Recognition of TsaE by a helical minibinder

The chemical problem at this site was to cover hydrophobic side chains set among charged and polar ones. The target, the tRNA threonylcarbamoyladenosine biosynthesis protein TsaE from Flavobacteriales, presented isoleucines and a phenylalanine alongside acidic groups, which are costly to strip of water.

Target sequence: MKIKFQLNQLSKVATNVLKNIEKNIVLISGEMGAGKTTLIKEVLKGLNVVDNISSPTFSIINEYKTSNDDIIYHIDLYRIKNINEIEGIGLFEYLESGNSCFIEWGDIIEEIIDSDFNKFIISKENDSRIIKKIK

Starting binder, 67 residues: MSREELAEDIRETAEWIRNAVAKYDELQAAIDAGEATPDIVRRRDRMKRVAGRLMPALIRKIREFLQ

The two are predicted to dock like this:
């Protein structure tokens, strides 16, 4: 999957991301302002989340329920600086839960997680964005 | 990645390894003192795996830096 898009097309991009997810753990990478949080919010809407959707930048982990009572985590690791913080928030337990995890700023944990995962990268190109599935 | 960014990445990876080993040692000391709960044992084993995954990653980054 590789899609060139404008930020106002993120709901369409989210539909394509959903078609290309094969693992419960999903990393969304990209520089600040690339659209990661907005994309994940659109993906959560596409999964029929019934809760109010907000940014996990300060809470680190937001838990949501879908209309079918599935549990989904939206995780933002931007503020995480070391392994003690990872353990302190219980991240490994969330990753091992079997529930869907959408993770921003997860580059630091790629080397240490045992589970398989999907990874998408958003990059800027002039006035637009490109999203690619890497794995 | 610039040479400066790679050097910082190397330092950060090394710091994560140091912290994982320190946590392993802390949990092992608790086990040696008689606090061998399933949670403490699991967390100690996880720190060992974390350090074990990061060590080859550090070596790979150093090899890239030396090129």

All structures and binding outcomes here were computed, not measured.

On binder helix 1, W16 lay against target K81, N82, I83, I86 and I108. On helix 2, M47, V50 and L54 covered target I83 and I112, while arginines paired with target E87, E93, E96, E111 and D114. Throughout, residues numbered 81 or higher belong to the target. Each variant was made from, and compared with, the best design so far, called the template.

1. The first variant combined N19L, R42N and R43N. Binder N19 had grazed target N82, I83 and N84, while R42 and R43 had formed salt bridges with E93 and E87, respectively. The changes seemed to diminish predicted affinity sharply. No reliable bound arrangement emerged. Losing the charge pairs may have mattered, but the individual effects could not be separated.

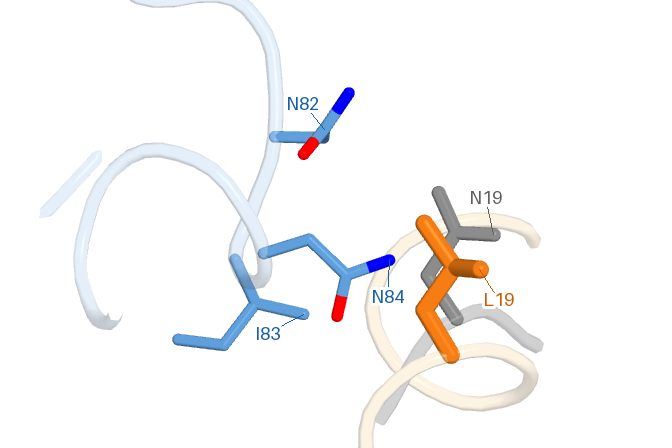
N19L beside target N82, I83 and N84, with the old side chain gray, the new one orange and target residues blue. Here and below, any dashes link polar atoms that lie close in one sampled model; the text follows the consensus of the predictions, so the two can differ.

2. E12F and K23L on helix 1 accompanied L54F on helix 2. E12 had brushed target I108, K23 had brushed N84 and E87, and L54 had rested on I112. The binder was predicted to bind much worse. It could not be placed with confidence, so no contacts were available to explain the loss.

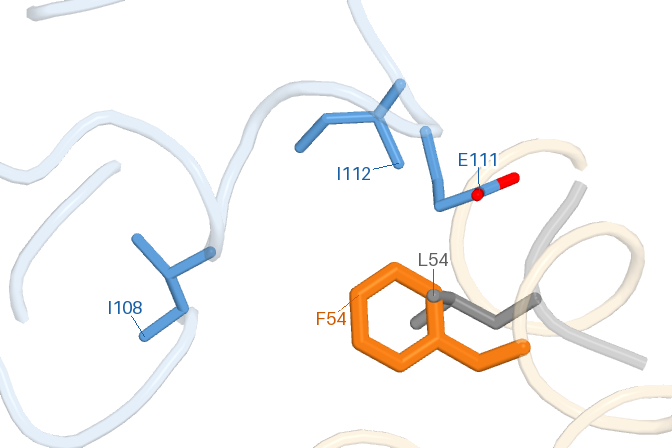
L54F near target I108, E111 and I112.

3. M47K, L54G and R60W altered helix 2, where M47 had covered target I83, L54 had covered I112, and R60 had paired with E111. In the calculations, this variant performed far worse than the template. Its position on the target was uncertain. Offering a charge and a glycine to the isoleucines was a plausible cause, and glycine also tends to loosen helices.

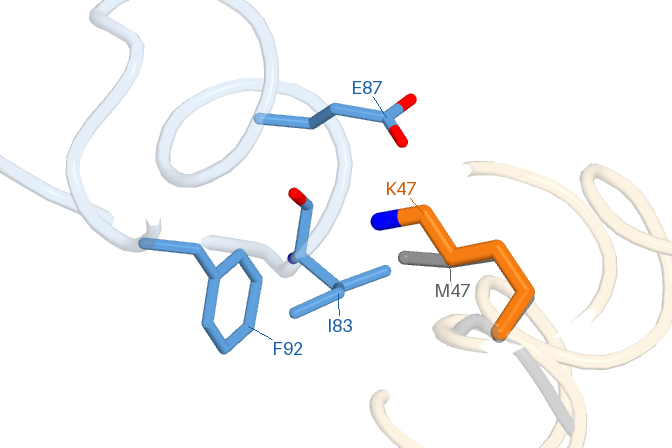
M47K near target I83, E87 and F92, with the variant laid onto the template's pose.

4. K23L and L27F lay a turn apart on helix 1. K23 had only skimmed target N84 and E87, and L27 had made no lasting contact. Carrying both, the design was predicted to be a stronger binder, and it became the template. L23 settled against I83, N84 and E87, and F27 against E87, although binder R43 no longer packed against that glutamate. The pair probably extended the nonpolar face of helix 1 over the isoleucine and the carbon stems of its polar neighbors.

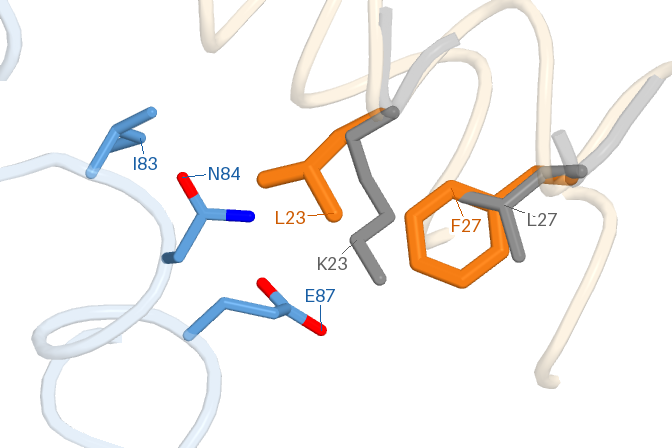
K23L and L27F with target I83, N84 and E87.

5. F27Y, L54Y and R60F came next. F27 had leaned on target E87 and L54 on I112, while R60 had bridged to E111. The set appeared to diminish modelled affinity. Y54 kept the I112 contact and hydrogen-bonded to the I108 backbone, and binder R43 gained a bridge to E93. However, Y27 scarcely reached E87 and F60 found no steady partner, losses that may have outweighed the new bonds.

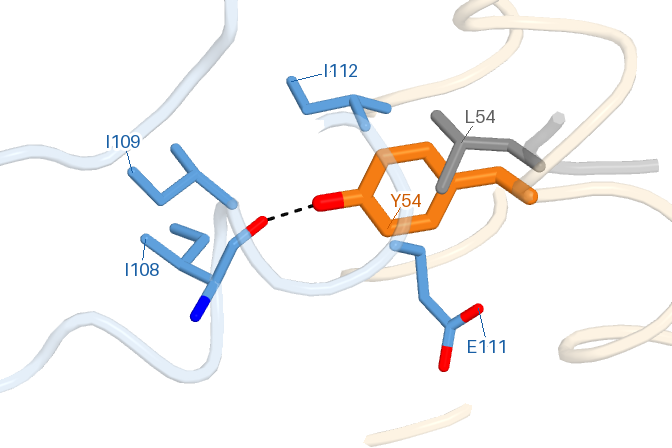
L54Y among target I108, I109, E111 and I112.

6. L23Y and V50I enlarged two side chains facing target I83. L23 had also touched N84 and E87, and V50 had touched I112. The changes were predicted to make binding much worse. Yet Y23 kept its neighbors and added a hydrogen bond to N84, and I50 additionally reached F92. These contacts did not explain the result, though crowding was one possibility.

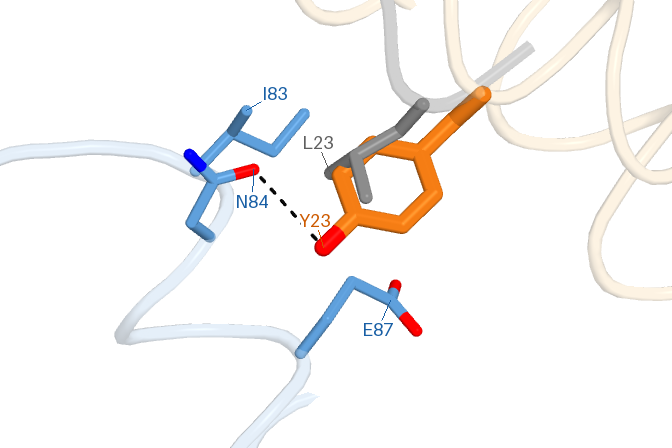
L23Y beside target I83, N84 and E87.

7. N19R was paired with L54N. N19 had lightly touched target N82, I83 and N84, and L54 had sat against I112. The variant's computed performance fell far below the template's. R19 engaged that stretch more closely and hydrogen-bonded to N84, but N54 only grazed E111 and I112. Binder W16 also lost I86 and K81, including a hydrogen bond to the K81 backbone. Poorer hydrophobic cover from both helices was the likely cost.

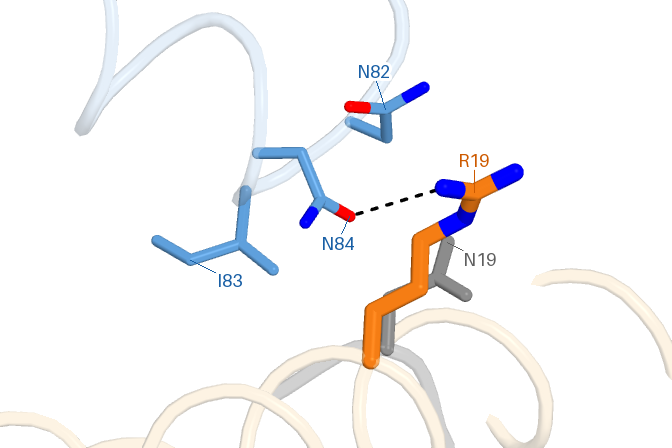
N19R alongside target N82, I83 and N84.

8. N19L, R53K and E64A were introduced together. N19 had been in marginal contact with target N82, I83 and N84; R53 had lain across E111 and I112 and bridged to D114; E64 had lacked a steady partner. So changed, the design was expected to be a stronger binder, and it became the template. L19 packed against N82, K53 kept the arginine's interactions while also lying against D114, and A64 stayed out of contact. Closer packing may have helped, as may removing a negative charge from a binder facing an acidic surface. N19L had also been in the first variant, so a poor combination did not rule out each of its members.

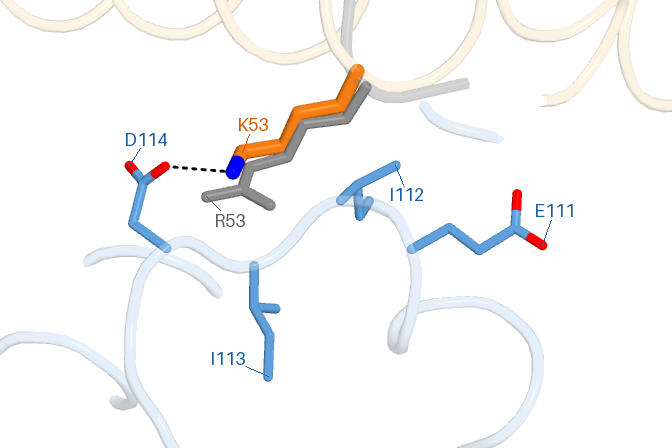
R53K with target E111, I112, I113 and D114.

9. G52A and A57I both lay on helix 2. G52 had made no persistent target contact, and A57 had just reached E111. The pair seemed to enhance predicted affinity and was carried forward. I57 now rested against E111, while A52 remained clear of the target. Isoleucine probably added buried surface, and alanine may have steadied the helix, but neither was tested alone.

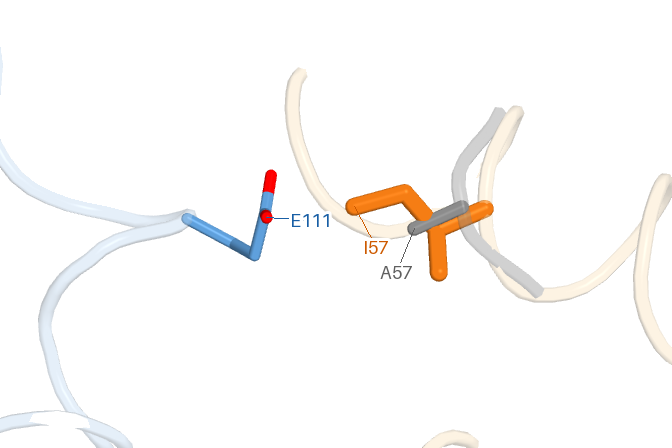
A57I next to target E111.

10. L19F, R42Q and I57R followed. L19 had packed against target N82, R42 had by now only brushed E93, and I57 had covered E111. The binder was predicted to hold the target much less well. F19 spread across N82, I83 and N84, Q42 grazed E96, and binder K53 gained a hydrogen bond to the I113 backbone. R57 lay against E111 without forming a salt bridge, so it may have shed water for little return, but the contacts offered no clear explanation.

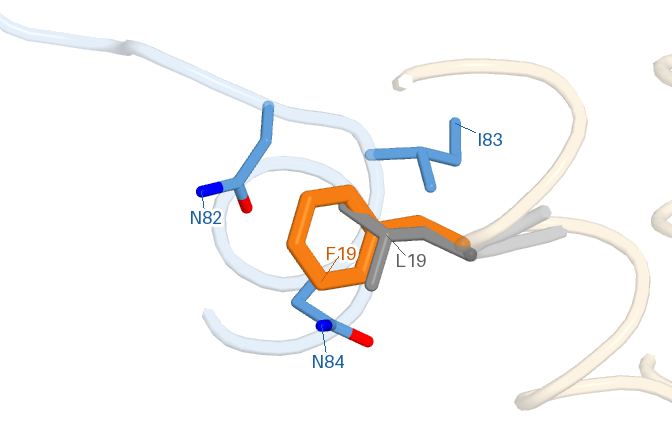
L19F beside target N82, I83 and N84.

11. L54D and I57R replaced the side chains that had rested on target I112 and E111, respectively. Against the target, the modelled variant fared far worse than the template. No dependable complex was obtained. An aspartate facing an isoleucine, close to acidic E111 and D114, would be expected to sacrifice packing and add repulsion, though the arginine could have contributed too.

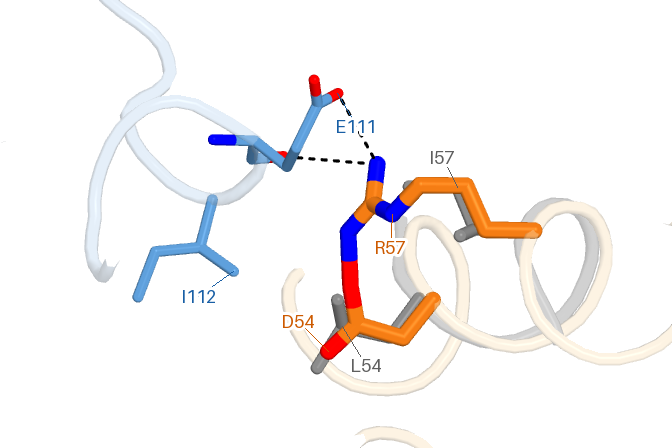
I57R and L54D near target E111 and I112.

12. R49Q was combined with L54A. R49 had lain along target D114 and formed a salt bridge with it, and L54 had covered I112. With these changes, the design was predicted to be a much weaker binder. Q49 hardly touched D114 and A54 lost steady contact. Elsewhere in the binder, V50 picked up I83 but W16 lost I86. The target loop bearing I112 and D114 had probably lost both nonpolar and electrostatic support.

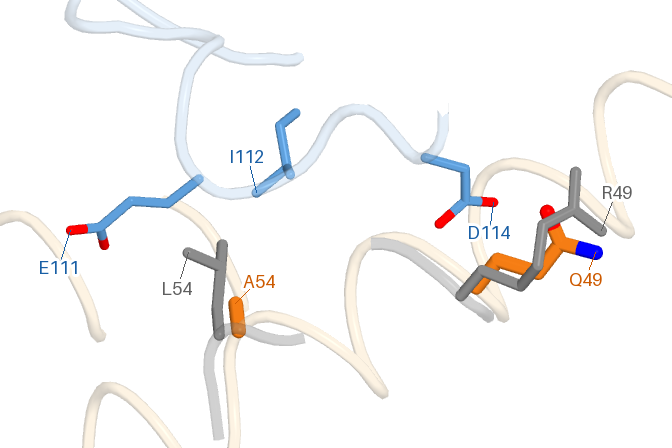
R49Q and L54A with target E111, I112 and D114.

13. L19S, R46Y and M47V spanned both helices. L19 had met target N82, R46 had lain on F92 while bridging to E93 and E96, and M47 had covered I83. The changes appeared to cut computed affinity steeply. Y46 touched F92 and E96 but could form no salt bridges, S19 only skimmed I83 and N84, and V47 left I83 and grazed E87. New contacts from binder R49 to E96 and V50 to I83 apparently did not make up for the lost charge and reach.

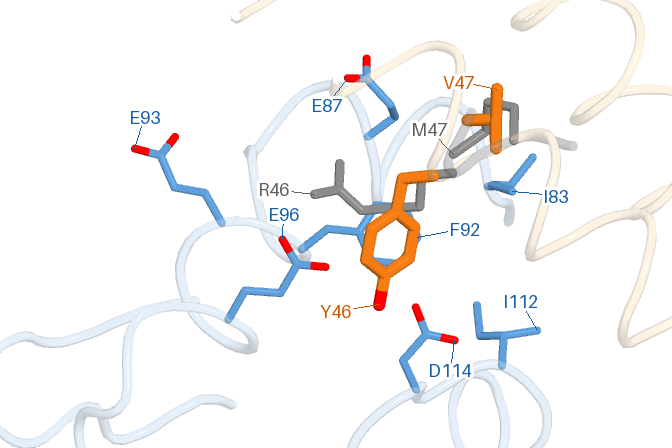
R46Y and M47V amid target residues including I83, E87, F92, E93 and E96.

14. M47G and R49K changed the methionine on target I83 and the arginine that had packed and paired with D114. They were predicted to make binding far poorer. G47 had no stable contact, and K49 kept only the salt bridge. Binder R46 gained a bridge to E87, but L23 lost N84 and F27 lost E87, suggesting that the damage had spread to the seating of helix 1.

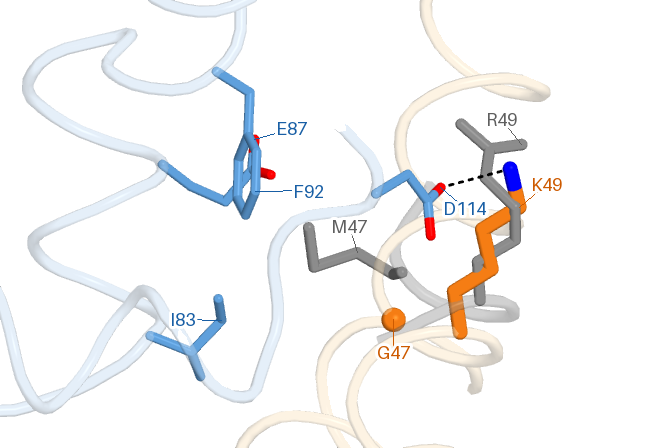
R49K and M47G near target I83, E87, F92 and D114.

15. L23Y, R42W and R46H each introduced a ring. L23 had contacted target I83, N84 and E87, R42 had brushed E93, and R46 had engaged F92, E93 and E96. The variant's predicted performance was far below the template's. Its placement was unresolved. Histidine, short and mostly neutral, probably could not replace the R46 salt bridges, and the added bulk elsewhere may also have interfered.

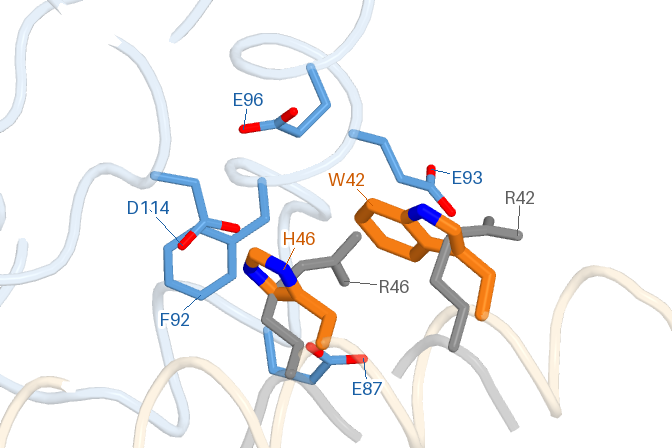
R46H and R42W with target E87, F92, E93, E96 and D114.

16. W16Y and L23N altered helix 1. W16 had spanned target N82, I83, I86, I108 and I112, and L23 had covered I83, N84 and E87. Carrying both, the design was expected to be a far weaker binder. Y16 hydrogen-bonded to the K81 backbone but lost I86 and I112, while N23 traded its packing for a hydrogen bond to N84. Binder K53 bonded to the I113 backbone and K61 paired with E111. These polar gains seemingly could not repay the lost hydrophobic burial.

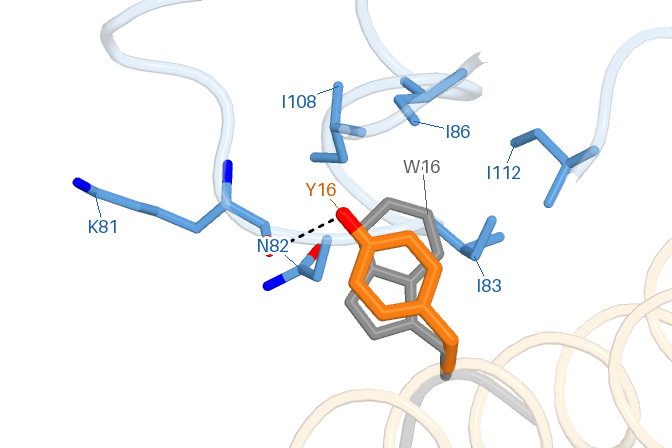
W16Y among target K81, N82, I83, I86, I108 and I112.

The best design was variant 9, which carried N19L, K23L, L27F, G52A, R53K, A57I and E64A. It was predicted to bind far better than the starting binder, through a confidently modelled interface.

Final sequence: MSREELAEDIRETAEWIRLAVALYDEFQAAIDAGEATPDIVRRRDRMKRVAAKLMPILIRKIRAFLQ

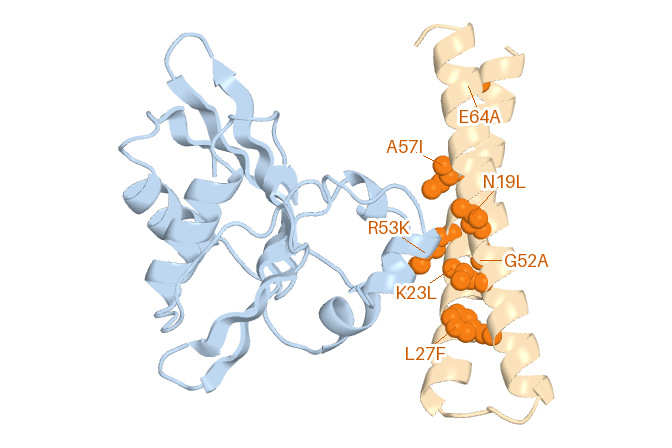
The final complex, with the target pale blue, the binder pale orange and side chains that differ from the start as orange spheres.

The predictions favored a fitted nonpolar center with a positive border. In the center, binder W16 spanned the target's isoleucines, L23 and M47 covered I83, and V50 and L54 covered I112. Hydrophobic L19, F27 and I57 extended the packing onto target N82, E87 and E111. At the border, binder R43 paired with E87, R46 with E93 and E96, and R49 and K53 with D114.

The predictions disfavored variants that shortened or charged M47, replaced W16, R46 or R49, or put tyrosine or asparagine at binder position 23 or arginine at 57. Every variant lacking L54 also lost ground, whether the substitute was small, polar, acidic or aromatic. Because changes always came in groups, these preferences remained inferences. Overall, the models favored keeping the isoleucines covered and the nearby acids paired, and added hydrogen bonds did not rescue variants that gave up either.